The starting design is an antibody Fv set against an acyl carrier protein from Pedobacter.

Target sequence: MPELNNTEIIELLRAKIADHVKIEIDQVDPARNLDEIGLSSLQAVIISGELEDVLEVEIDPMIMFENKTINEVAEKIMQLTNG

Starting design: VH: QVQLQESGPGLVAPSQSLSITCTVSGFSLTFDTDNWVRQPPGKGLEWLGMISYGGSTYYNSALKSRLSISKDNSKSQVFLKMNSLHTDDTARYYCARVISSTKLYWGQGTTVTVSS VL: DIVLTQSPASLSASVGETVTITCRASGNIGHNLAWYQQKQGKSPQLLVYYADILGDGVPSRFSGSGSGTQYSLKINSLQPDDFGSYYCQHGRYTKTFGGGTKLEIK

This is the structural model for those sequences.
């Protein structure tokens, strides 16, 4: 089971979001509001499943809806994987 | 662009072991999983197993006792080993890298024949 | 373990026809179903993921549908290039394929 630090979890989220939204990863600002990046509800659900595949833990899709930024989502994910 | 190429022995005798190497080339920083799939002549696809980004392995339950998957990230290689071969293990063997639900790459496959 | 049952096992159709291939799961798989096309002598290629989302570059004449245990791949206006085999696939950590459907154009 992988242990990712906070920076690695942020990079994982940036990569998944960039892929689904079809933008370059350097355009995915982890401090920016997820609503403003253009991520849809369906994409959030799909990404949560992809995160589970990489992190090998259960991820509630609501984590993507209940947090405003990638930084906040990463903090919650870090609690699940490193706690 | 990511490319995968399988390299295997071609012909192997029954009861021996099969080793196949998947070499991954092309650019990208990715959080991926690597899968092995085989296809006997004229038949369908059969998933064999997967190695996760973190190195955990998962196997087809029917074949689990004979399979071993590993990788060497420094060489961009993924390895499949299968022990105790039968003639029924004759197939084309593929590696596949899953980047995301939207992106996955397959190798060309390599044919392995198990015969005396 | 989830078992995927595809039907029909083989199918012949003419250019311009519409065909539907089905995949039935032994339990609820929650849209976690992909469809692959494999042309003769080639590696499989993704057509549909998450039951109904087209892969990149896949023509819109392909469509996926379904939920729960019942899923379908529909191909409108068959082209000569569409012949080959089609597989459904489910799974996250451990994966499984359906038995395949061979589509012959004629």
């Amino acid at each position: 089971m992988p242990e990712l630090n906070n920076t690695e979890i942020i990079e994982l989220l940036r990569a998944k979001i960039a892929d689904h939204v079809k933008i370059e990863i350097d355009q995915v600002d982890p401090a920016r509001n997820l609503d403003e990046i253009g991520l849809s509800s369906l994409q959030a659900v799909i990404i949560s499943g992809e995160l589970e595949d990489v992190l090998e833990v259960e991820i509630d899709p609501m984590i993507m809806f209940e947090n405003k930024t990638i930084n906040e989502v990463a903090e919650k994910i870090m609690q699940l994987t490193n706690g | 662009q990511v490319q995968l190429q399988e390299s295997g022995p071609g012909l192997v005798a029954p009861s021996q072991s099969l080793s196949i190497t998947c070499t991954v080339s092309g650019f990208s920083l990715t959080f991926d999983t690597d899968n092995w799939v085989r296809q006997p002549p004229g038949k369908g696809l059969e998933w064999l197993g997967m190695i996760s980004y973190g190195g955990s392995t998962y196997y087809n339950s029917a074949l689990k006792s004979r399979l071993s998957i590993s990788k060497d990230n420094s060489k961009s290689q993924v390895f499949l080993k299968m022990n105790s071969l039968h003639t029924d293990d004759t197939a084309r063997y593929y590696c596949a890298r899953v980047i995301s639900s939207t992106k996955l790459y397959w190798g060309q496959g390599t044919t392995v024949t198990v015969s005396s | 373990d989830i078992v995927l049952t595809q039907s029909p096992a083989s199918l012949s159709a003419s250019v311009g026809e519409t065909v539907t291939i089905t995949c039935r799961a032994s339990g609820n798989i929650g849209h976690n179903l992909a469809w692959y096309q494999q042309k003769q002598g080639k590696s499989p290629q993704l057509l549909v993921y998450y039951a109904d989302i087209l892969g990149d570059g896949v023509p819109s004449r392909f469509s996926g549908s379904g939920s729960g245990t019942q899923y379908s791949l529909k191909i409108n206006s068959l082209q000569p290039d569409d012949f080959g085999s089609y597989y459904c696939q489910h799974g996250r950590y451990t994966k499984t394929f359906g038995g395949g459907t061979k589509l012959e154009i004629k």

All structures and outcomes here are computed, with each swap's effect inferred from modelling rather than measured. Residues are numbered sequentially along each chain, not by an antibody scheme.

The Fv sits on a mostly helical, acidic surface. In CDR-H3, VH Ser100 and Thr102 hydrogen-bond to target Asp19, VH Lys103 forms a salt bridge with it, and VH Ser101 bonds to target Glu50. In CDR-H2, VH Ser52, Ser56 and Tyr58 all hydrogen-bond to target Glu56. VL Arg92 pairs with target Glu52 and Asp53, and VL Asp56 with target Lys22.

Two hydrophobic patches accompany these polar contacts. VH Phe31 and Tyr53 cover the one around target Leu12 and Val54, while VL Tyr50 and Ile53 cover the one formed by target Leu42 and Ile46. Each step makes a swap in the parent sequence, meaning the best design so far.

## Step 1: VH G54W

VH Gly54 in CDR-H2, which only grazes target Pro2 and Glu56, becomes tryptophan. Computed binding goes down, and the parent sequence stays. The variant has no reliable pose, so its contacts cannot be read. The large, rigid indole may be hard to fit here.

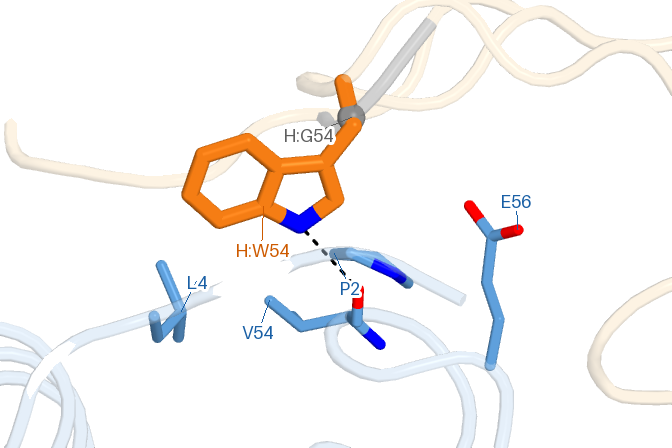
VH G54W, with the old residue in gray, the new side chain in orange, and target Pro2, Leu4, Val54 and Glu56 in blue. Throughout, dashed lines are the polar contacts of just the one model drawn; a bond that most other predictions lack is treated as absent in the text.

## Step 2: VH T102I

Isoleucine replaces VH Thr102, a CDR-H3 residue that hydrogen-bonds to target Asp19. The swap is predicted to diminish binding sharply and is dropped. No dependable pose emerges. Isoleucine keeps threonine's branching but trades the hydroxyl for more hydrocarbon, which probably sits poorly beside a carboxylate.

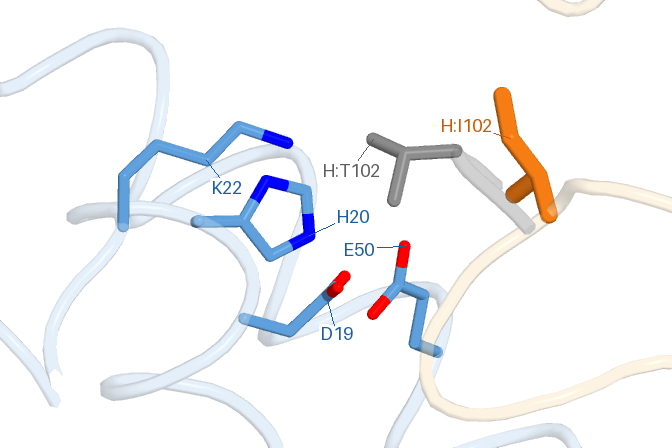
VH T102I laid onto the earlier design's pose, with target Asp19, His20, Lys22 and Glu50.

## Step 3: VH S100D

VH Ser100, another CDR-H3 hydrogen-bond partner of target Asp19, becomes aspartate. Computed binding goes down steeply, so serine stays. The placement of the variant is uncertain, but a likely cause is that a hydrogen-bond donor has become a negative charge facing another negative charge.

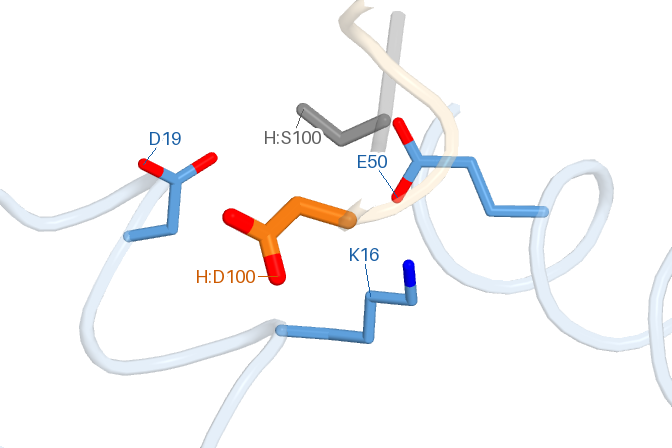
VH S100D with target Lys16, Asp19 and Glu50.

## Step 4: VL Y93R

VL Tyr93 in CDR-L3 hydrogen-bonds to the backbone of target Glu52 and lies against target Glu56. Swapping it for arginine is predicted to boost binding, and Y93R enters the parent sequence.

VL Arg93 rests against target Asp53, and the neighboring VL Arg92 now does too. The new arginine shows no salt bridge, so the benefit may come from closer packing of the loop and from added positive charge over an acidic stretch.

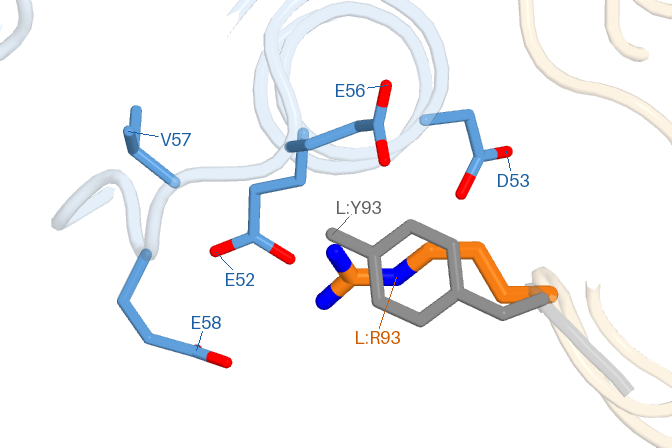
VL Y93R with target Glu52, Asp53, Glu56 and Glu58.

## Step 5: VH F31I

VH Phe31 in CDR-H1, now nestled against target Leu4, Leu12 and Val54, changes to isoleucine. Computed binding goes down, and phenylalanine is retained. There is no trustworthy pose to inspect. Both residues are hydrophobic, which suggests that this patch favors the reach and flat face of the ring.

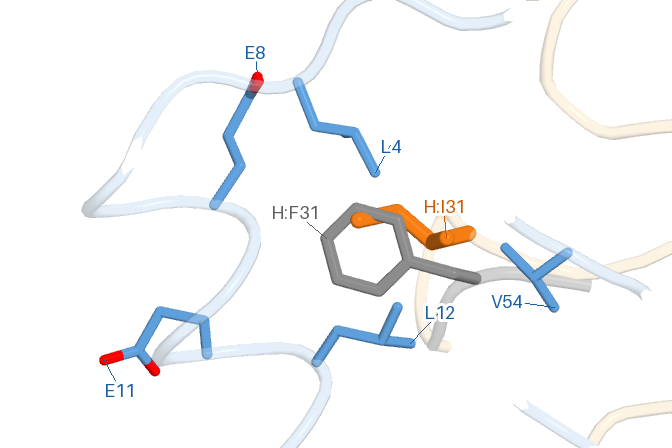
VH F31I with target Leu4, Glu11, Leu12 and Val54.

## Step 6: VH G54L

Leucine replaces VH Gly54, still in only glancing contact with target Pro2 and Glu56. Computed binding goes up, and the swap is carried forward.

VH Leu54 contacts target Pro2, Leu4 and Leu55, extending the hydrophobic area that VH Phe31 covers. Given the tryptophan result, bulk alone seems insufficient. A medium-sized, more adaptable aliphatic side chain probably fits where an indole does not.

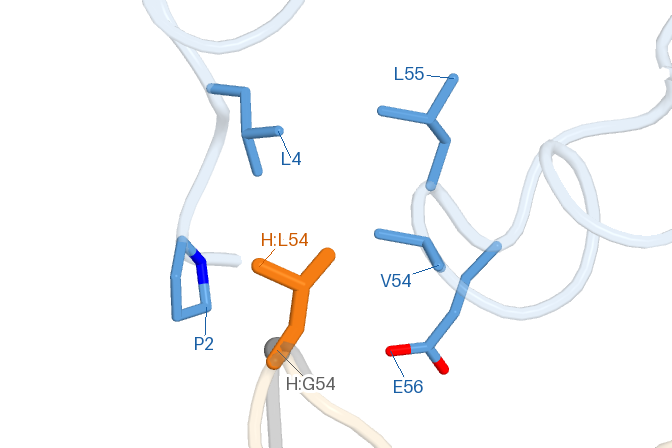
VH G54L with target Pro2, Leu4, Leu55 and Glu56.

## Step 7: VL Y50R

VL Tyr50 in CDR-L2 lies across target Leu42 and Ile46 and is swapped for arginine. This is predicted to diminish binding greatly, so the parent sequence stands.

The arginine only brushes target Ile46. VL Arg92 gains a salt bridge to target Glu52 but loses its bond to the backbone of target Gly49. VH Phe31 loses contact with target Leu4, and VH Thr102 its bond to target Asp19. Uncovering the hydrophobic patch appears to shift the whole interface, however well a positive charge might suit the target overall.

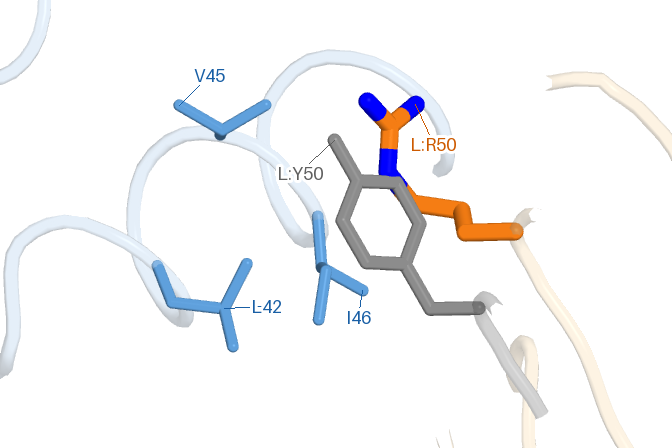
VL Y50R with target Leu42, Val45 and Ile46.

## Step 8: VH I99Y

VH Ile99 in CDR-H3, whose backbone hydrogen-bonds to target Lys16, becomes tyrosine. The swap is predicted to boost binding and joins the parent sequence. VH Tyr99 makes the same backbone bond, so the contacts at this step do not explain the gain. The ring may help support the shape of the loop.

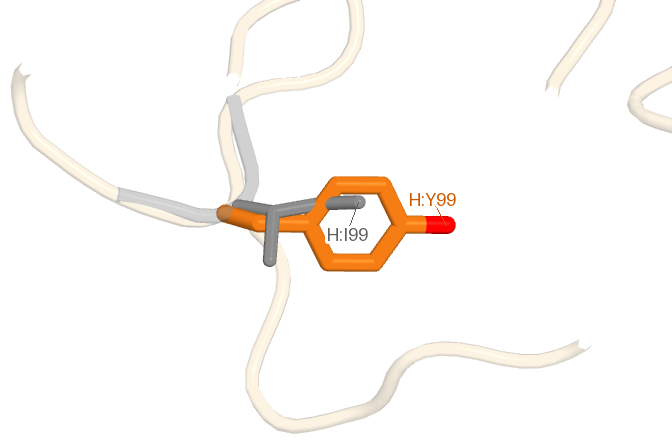
Close-up of VH I99Y, with no target residue near enough to draw.

## Step 9: VL R93G

Glycine replaces VL Arg93, which at this point leans on target Asp53 and Glu56. Computed binding goes down, and arginine stays. VL Gly93 hardly reaches target Asp53, and VL Arg92 loses both its hydrogen bond and its packing with target Gly49. The side chain at position 93 therefore seems to help position its neighbor, while glycine may loosen the loop.

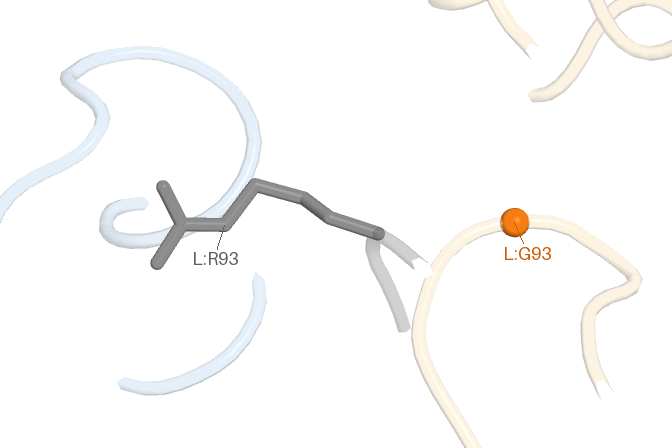
VL R93G with the old binder laid onto the new pose and no target residue near enough to draw.

## Step 10: VL Y49T

VL Tyr49, a framework residue in contact with target Ile46, becomes threonine. Computed binding goes down by a wide margin, and the swap is discarded.

The shorter side chain finds no lasting contact with the target. VH Ser101 gains packing against target Glu50, but VH Lys103 loses its salt bridge and packing with target Asp19. The tyrosine may both cover the hydrophobic patch and brace CDR-H3.

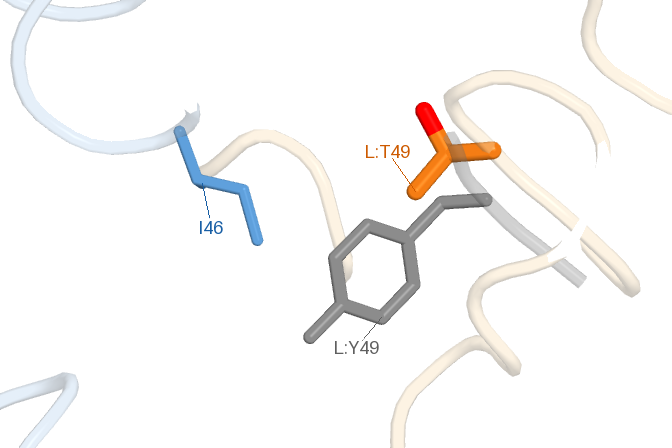
VL Y49T with target Ile46.

## Step 11: VH L54E

VH Leu54, resting on target Pro2 and Leu4, is swapped for glutamate. The change is predicted to diminish binding severely, so leucine remains. VH Glu54 lies against target Glu3 and close to the like charge of target Glu56. Lost hydrophobic contact and added repulsion probably act together.

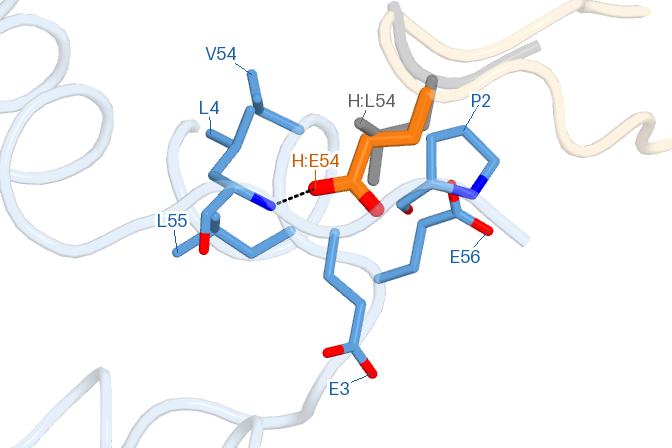
VH L54E with target Pro2, Glu3, Leu4 and Glu56.

## Step 12: VH D32L

VH Asp32 in CDR-H1 has no consistent contact with the target and becomes leucine. Computed binding goes up, making this the new parent sequence. Leucine has no consistent contact either, so the reason is not visible at the interface. Removing a negative charge near an acidic target could help, as could better packing within the binder.

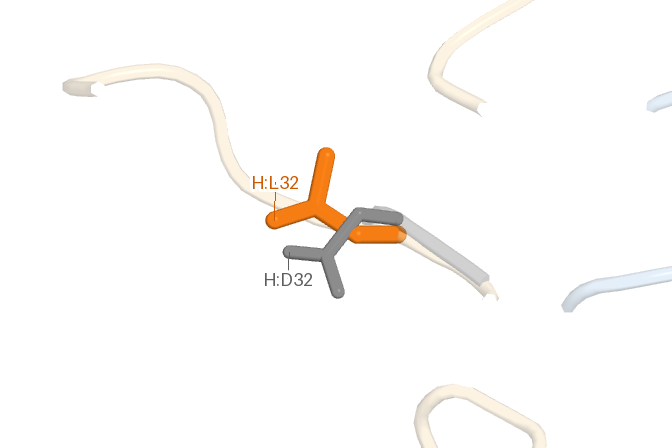
Close-up of VH D32L, with no target residue in drawing range.

## Step 13: VH T30K

Lysine replaces VH Thr30, another CDR-H1 residue without a stable target contact. Computed binding is essentially unchanged, and the swap is not kept. VH Lys30 forms a salt bridge with target Glu11, while VH Leu54 loses contact with target Glu3. The two effects may cancel, or the bridge may be too exposed to water to add much.

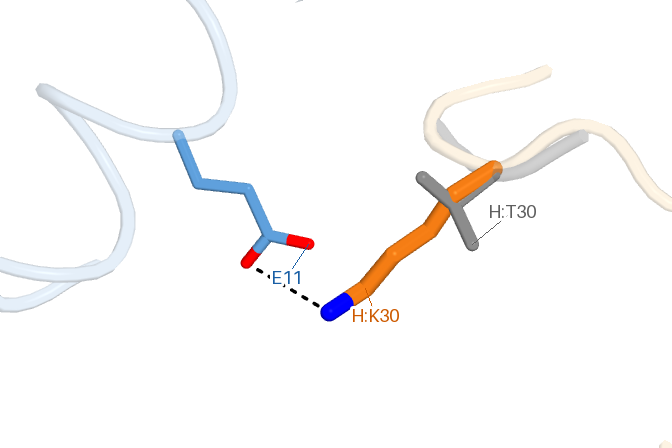
VH T30K with target Glu11.

## Step 14: VL G55A

VL Gly55 in CDR-L2, which does not steadily engage the target, becomes alanine. Predicted binding holds about level, and the parent sequence keeps glycine. Alanine also finds no partner. VL Tyr49 loses contact with target Ile46 at no evident cost, hinting that the drop with VL Y49T involves more than that contact.

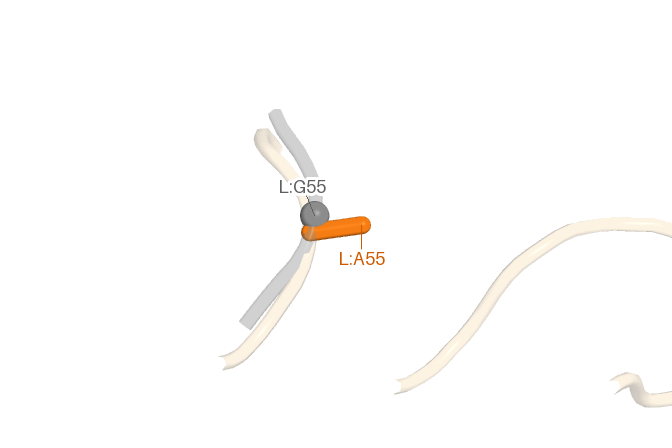
Close-up of VL G55A, with no target residue close enough to show.

## Step 15: VH T102S

VH Thr102, by now only skimming target Asp19, is swapped for serine. Computed binding stays about the same, and threonine is retained. Serine touches target Asp19 just as lightly, and VL Tyr49 again slips off target Ile46. Together with the isoleucine result in an earlier parent sequence, this suggests that a small, polar side chain suits the position.

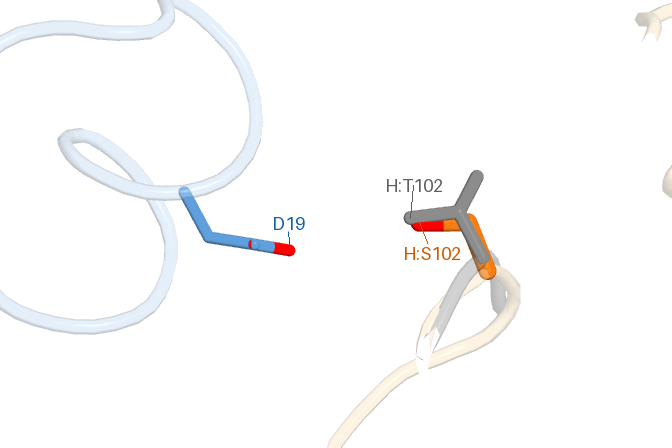
VH T102S with target Asp19.

## Step 16: VH S56K

VH Ser56 in CDR-H2 hydrogen-bonds to target Glu56 and is changed to lysine. The swap is predicted to diminish binding and is left behind.

VH Lys56 lies along target Glu56 and bonds to it through the binder's backbone, without a salt bridge. VH Leu54 gains contact with target Leu55 and Glu56, but VH Tyr58 loses its hydrogen bond and packing with that glutamate, and VL Arg93 loses touch with it too. The long side chain seems to disrupt a close-fitting arrangement despite its complementary charge.

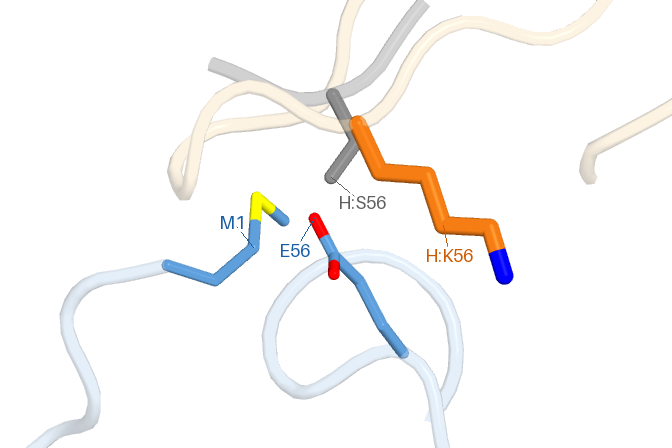
VH S56K with target Met1 and Glu56.

## Step 17: VL T94I

Isoleucine replaces VL Thr94, a CDR-L3 residue with no persistent target contact. Computed binding scarcely moves, so the parent sequence is unchanged. Isoleucine makes no steady contact either, consistent with a position that contributes little to the interface.

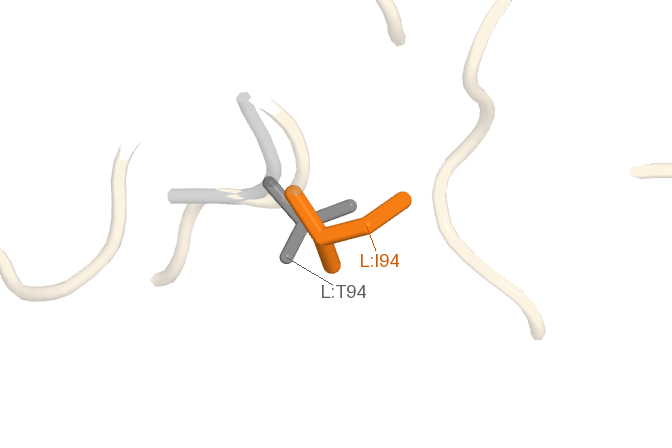
Close-up of VL T94I, with no target residue near enough to appear.

## Step 18: VH S52D

VH Ser52 in CDR-H2, which sits against target Glu56 and hydrogen-bonds to it, becomes aspartate. Computed binding goes down sharply, and serine stays. The variant cannot be placed with confidence. As with VH S100D, the likely trouble is a carboxylate facing a target carboxylate where a hydroxyl used to be.

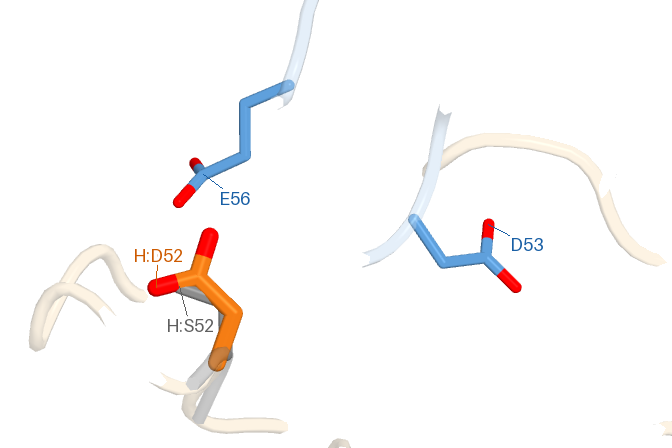
VH S52D laid onto the earlier design's pose, with target Asp53 and Glu56.

## The final design

The best design is the parent sequence from step 12, carrying VH D32L + G54L + I99Y and VL Y93R. Its computed binding is far above that of the start, and its interface is predicted with confidence. In this complex, VH Tyr99 keeps its bond to target Lys16, also bonds to the backbone of target Ala15, and rests against target Asp19.

Final design: VH: QVQLQESGPGLVAPSQSLSITCTVSGFSLTFLTDNWVRQPPGKGLEWLGMISYLGSTYYNSALKSRLSISKDNSKSQVFLKMNSLHTDDTARYYCARVYSSTKLYWGQGTTVTVSS VL: DIVLTQSPASLSASVGETVTITCRASGNIGHNLAWYQQKQGKSPQLLVYYADILGDGVPSRFSGSGSGTQYSLKINSLQPDDFGSYYCQHGRRTKTFGGGTKLEIK

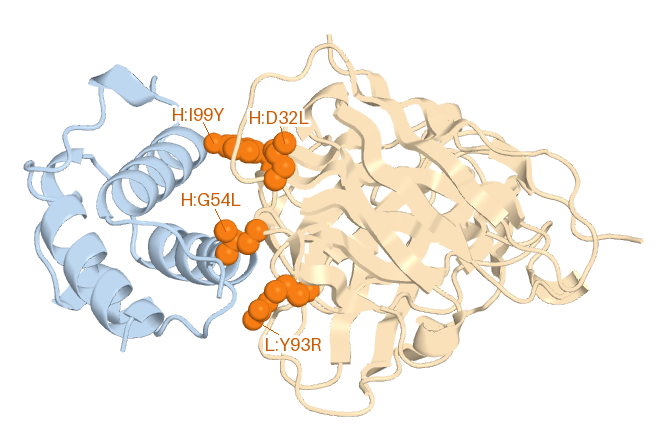
The whole final complex, with the target in pale blue, the binder in pale orange, and side chains that differ from the start as orange spheres.

## What this target wants

The predictions favor hydroxyl groups around the target's carboxylates: VH Ser52, Ser56 and Tyr58 at target Glu56, VH Ser100 at target Asp19, and VH Ser101 at target Glu50, with threonine or serine at VH 102. Salt bridges join VH Lys103 to target Asp19, VL Arg92 to target Asp53, and VL Asp56 to target Lys22. The roles of these three binder residues, and of VH Tyr58 and Ser101, rest on modelled contacts alone. At VL 93, arginine is favored over tyrosine or glycine.

On the hydrophobic patches, the predictions favor phenylalanine at VH 31 and leucine at VH 54 around target Leu4, and tyrosines at VL 49 and 50 around target Ile46. They also favor VH Leu32 and Tyr99, for less clear reasons.

They argue most consistently against acidic side chains at VH 52, 54 and 100. They also disfavor tryptophan at VH 54, isoleucine at VH 102, and loss of the aromatic rings over either patch. Positive charge is no general remedy on this acidic target: it is predicted to help at VL 93, do little at VH 30, and diminish binding at VL 50 and VH 56.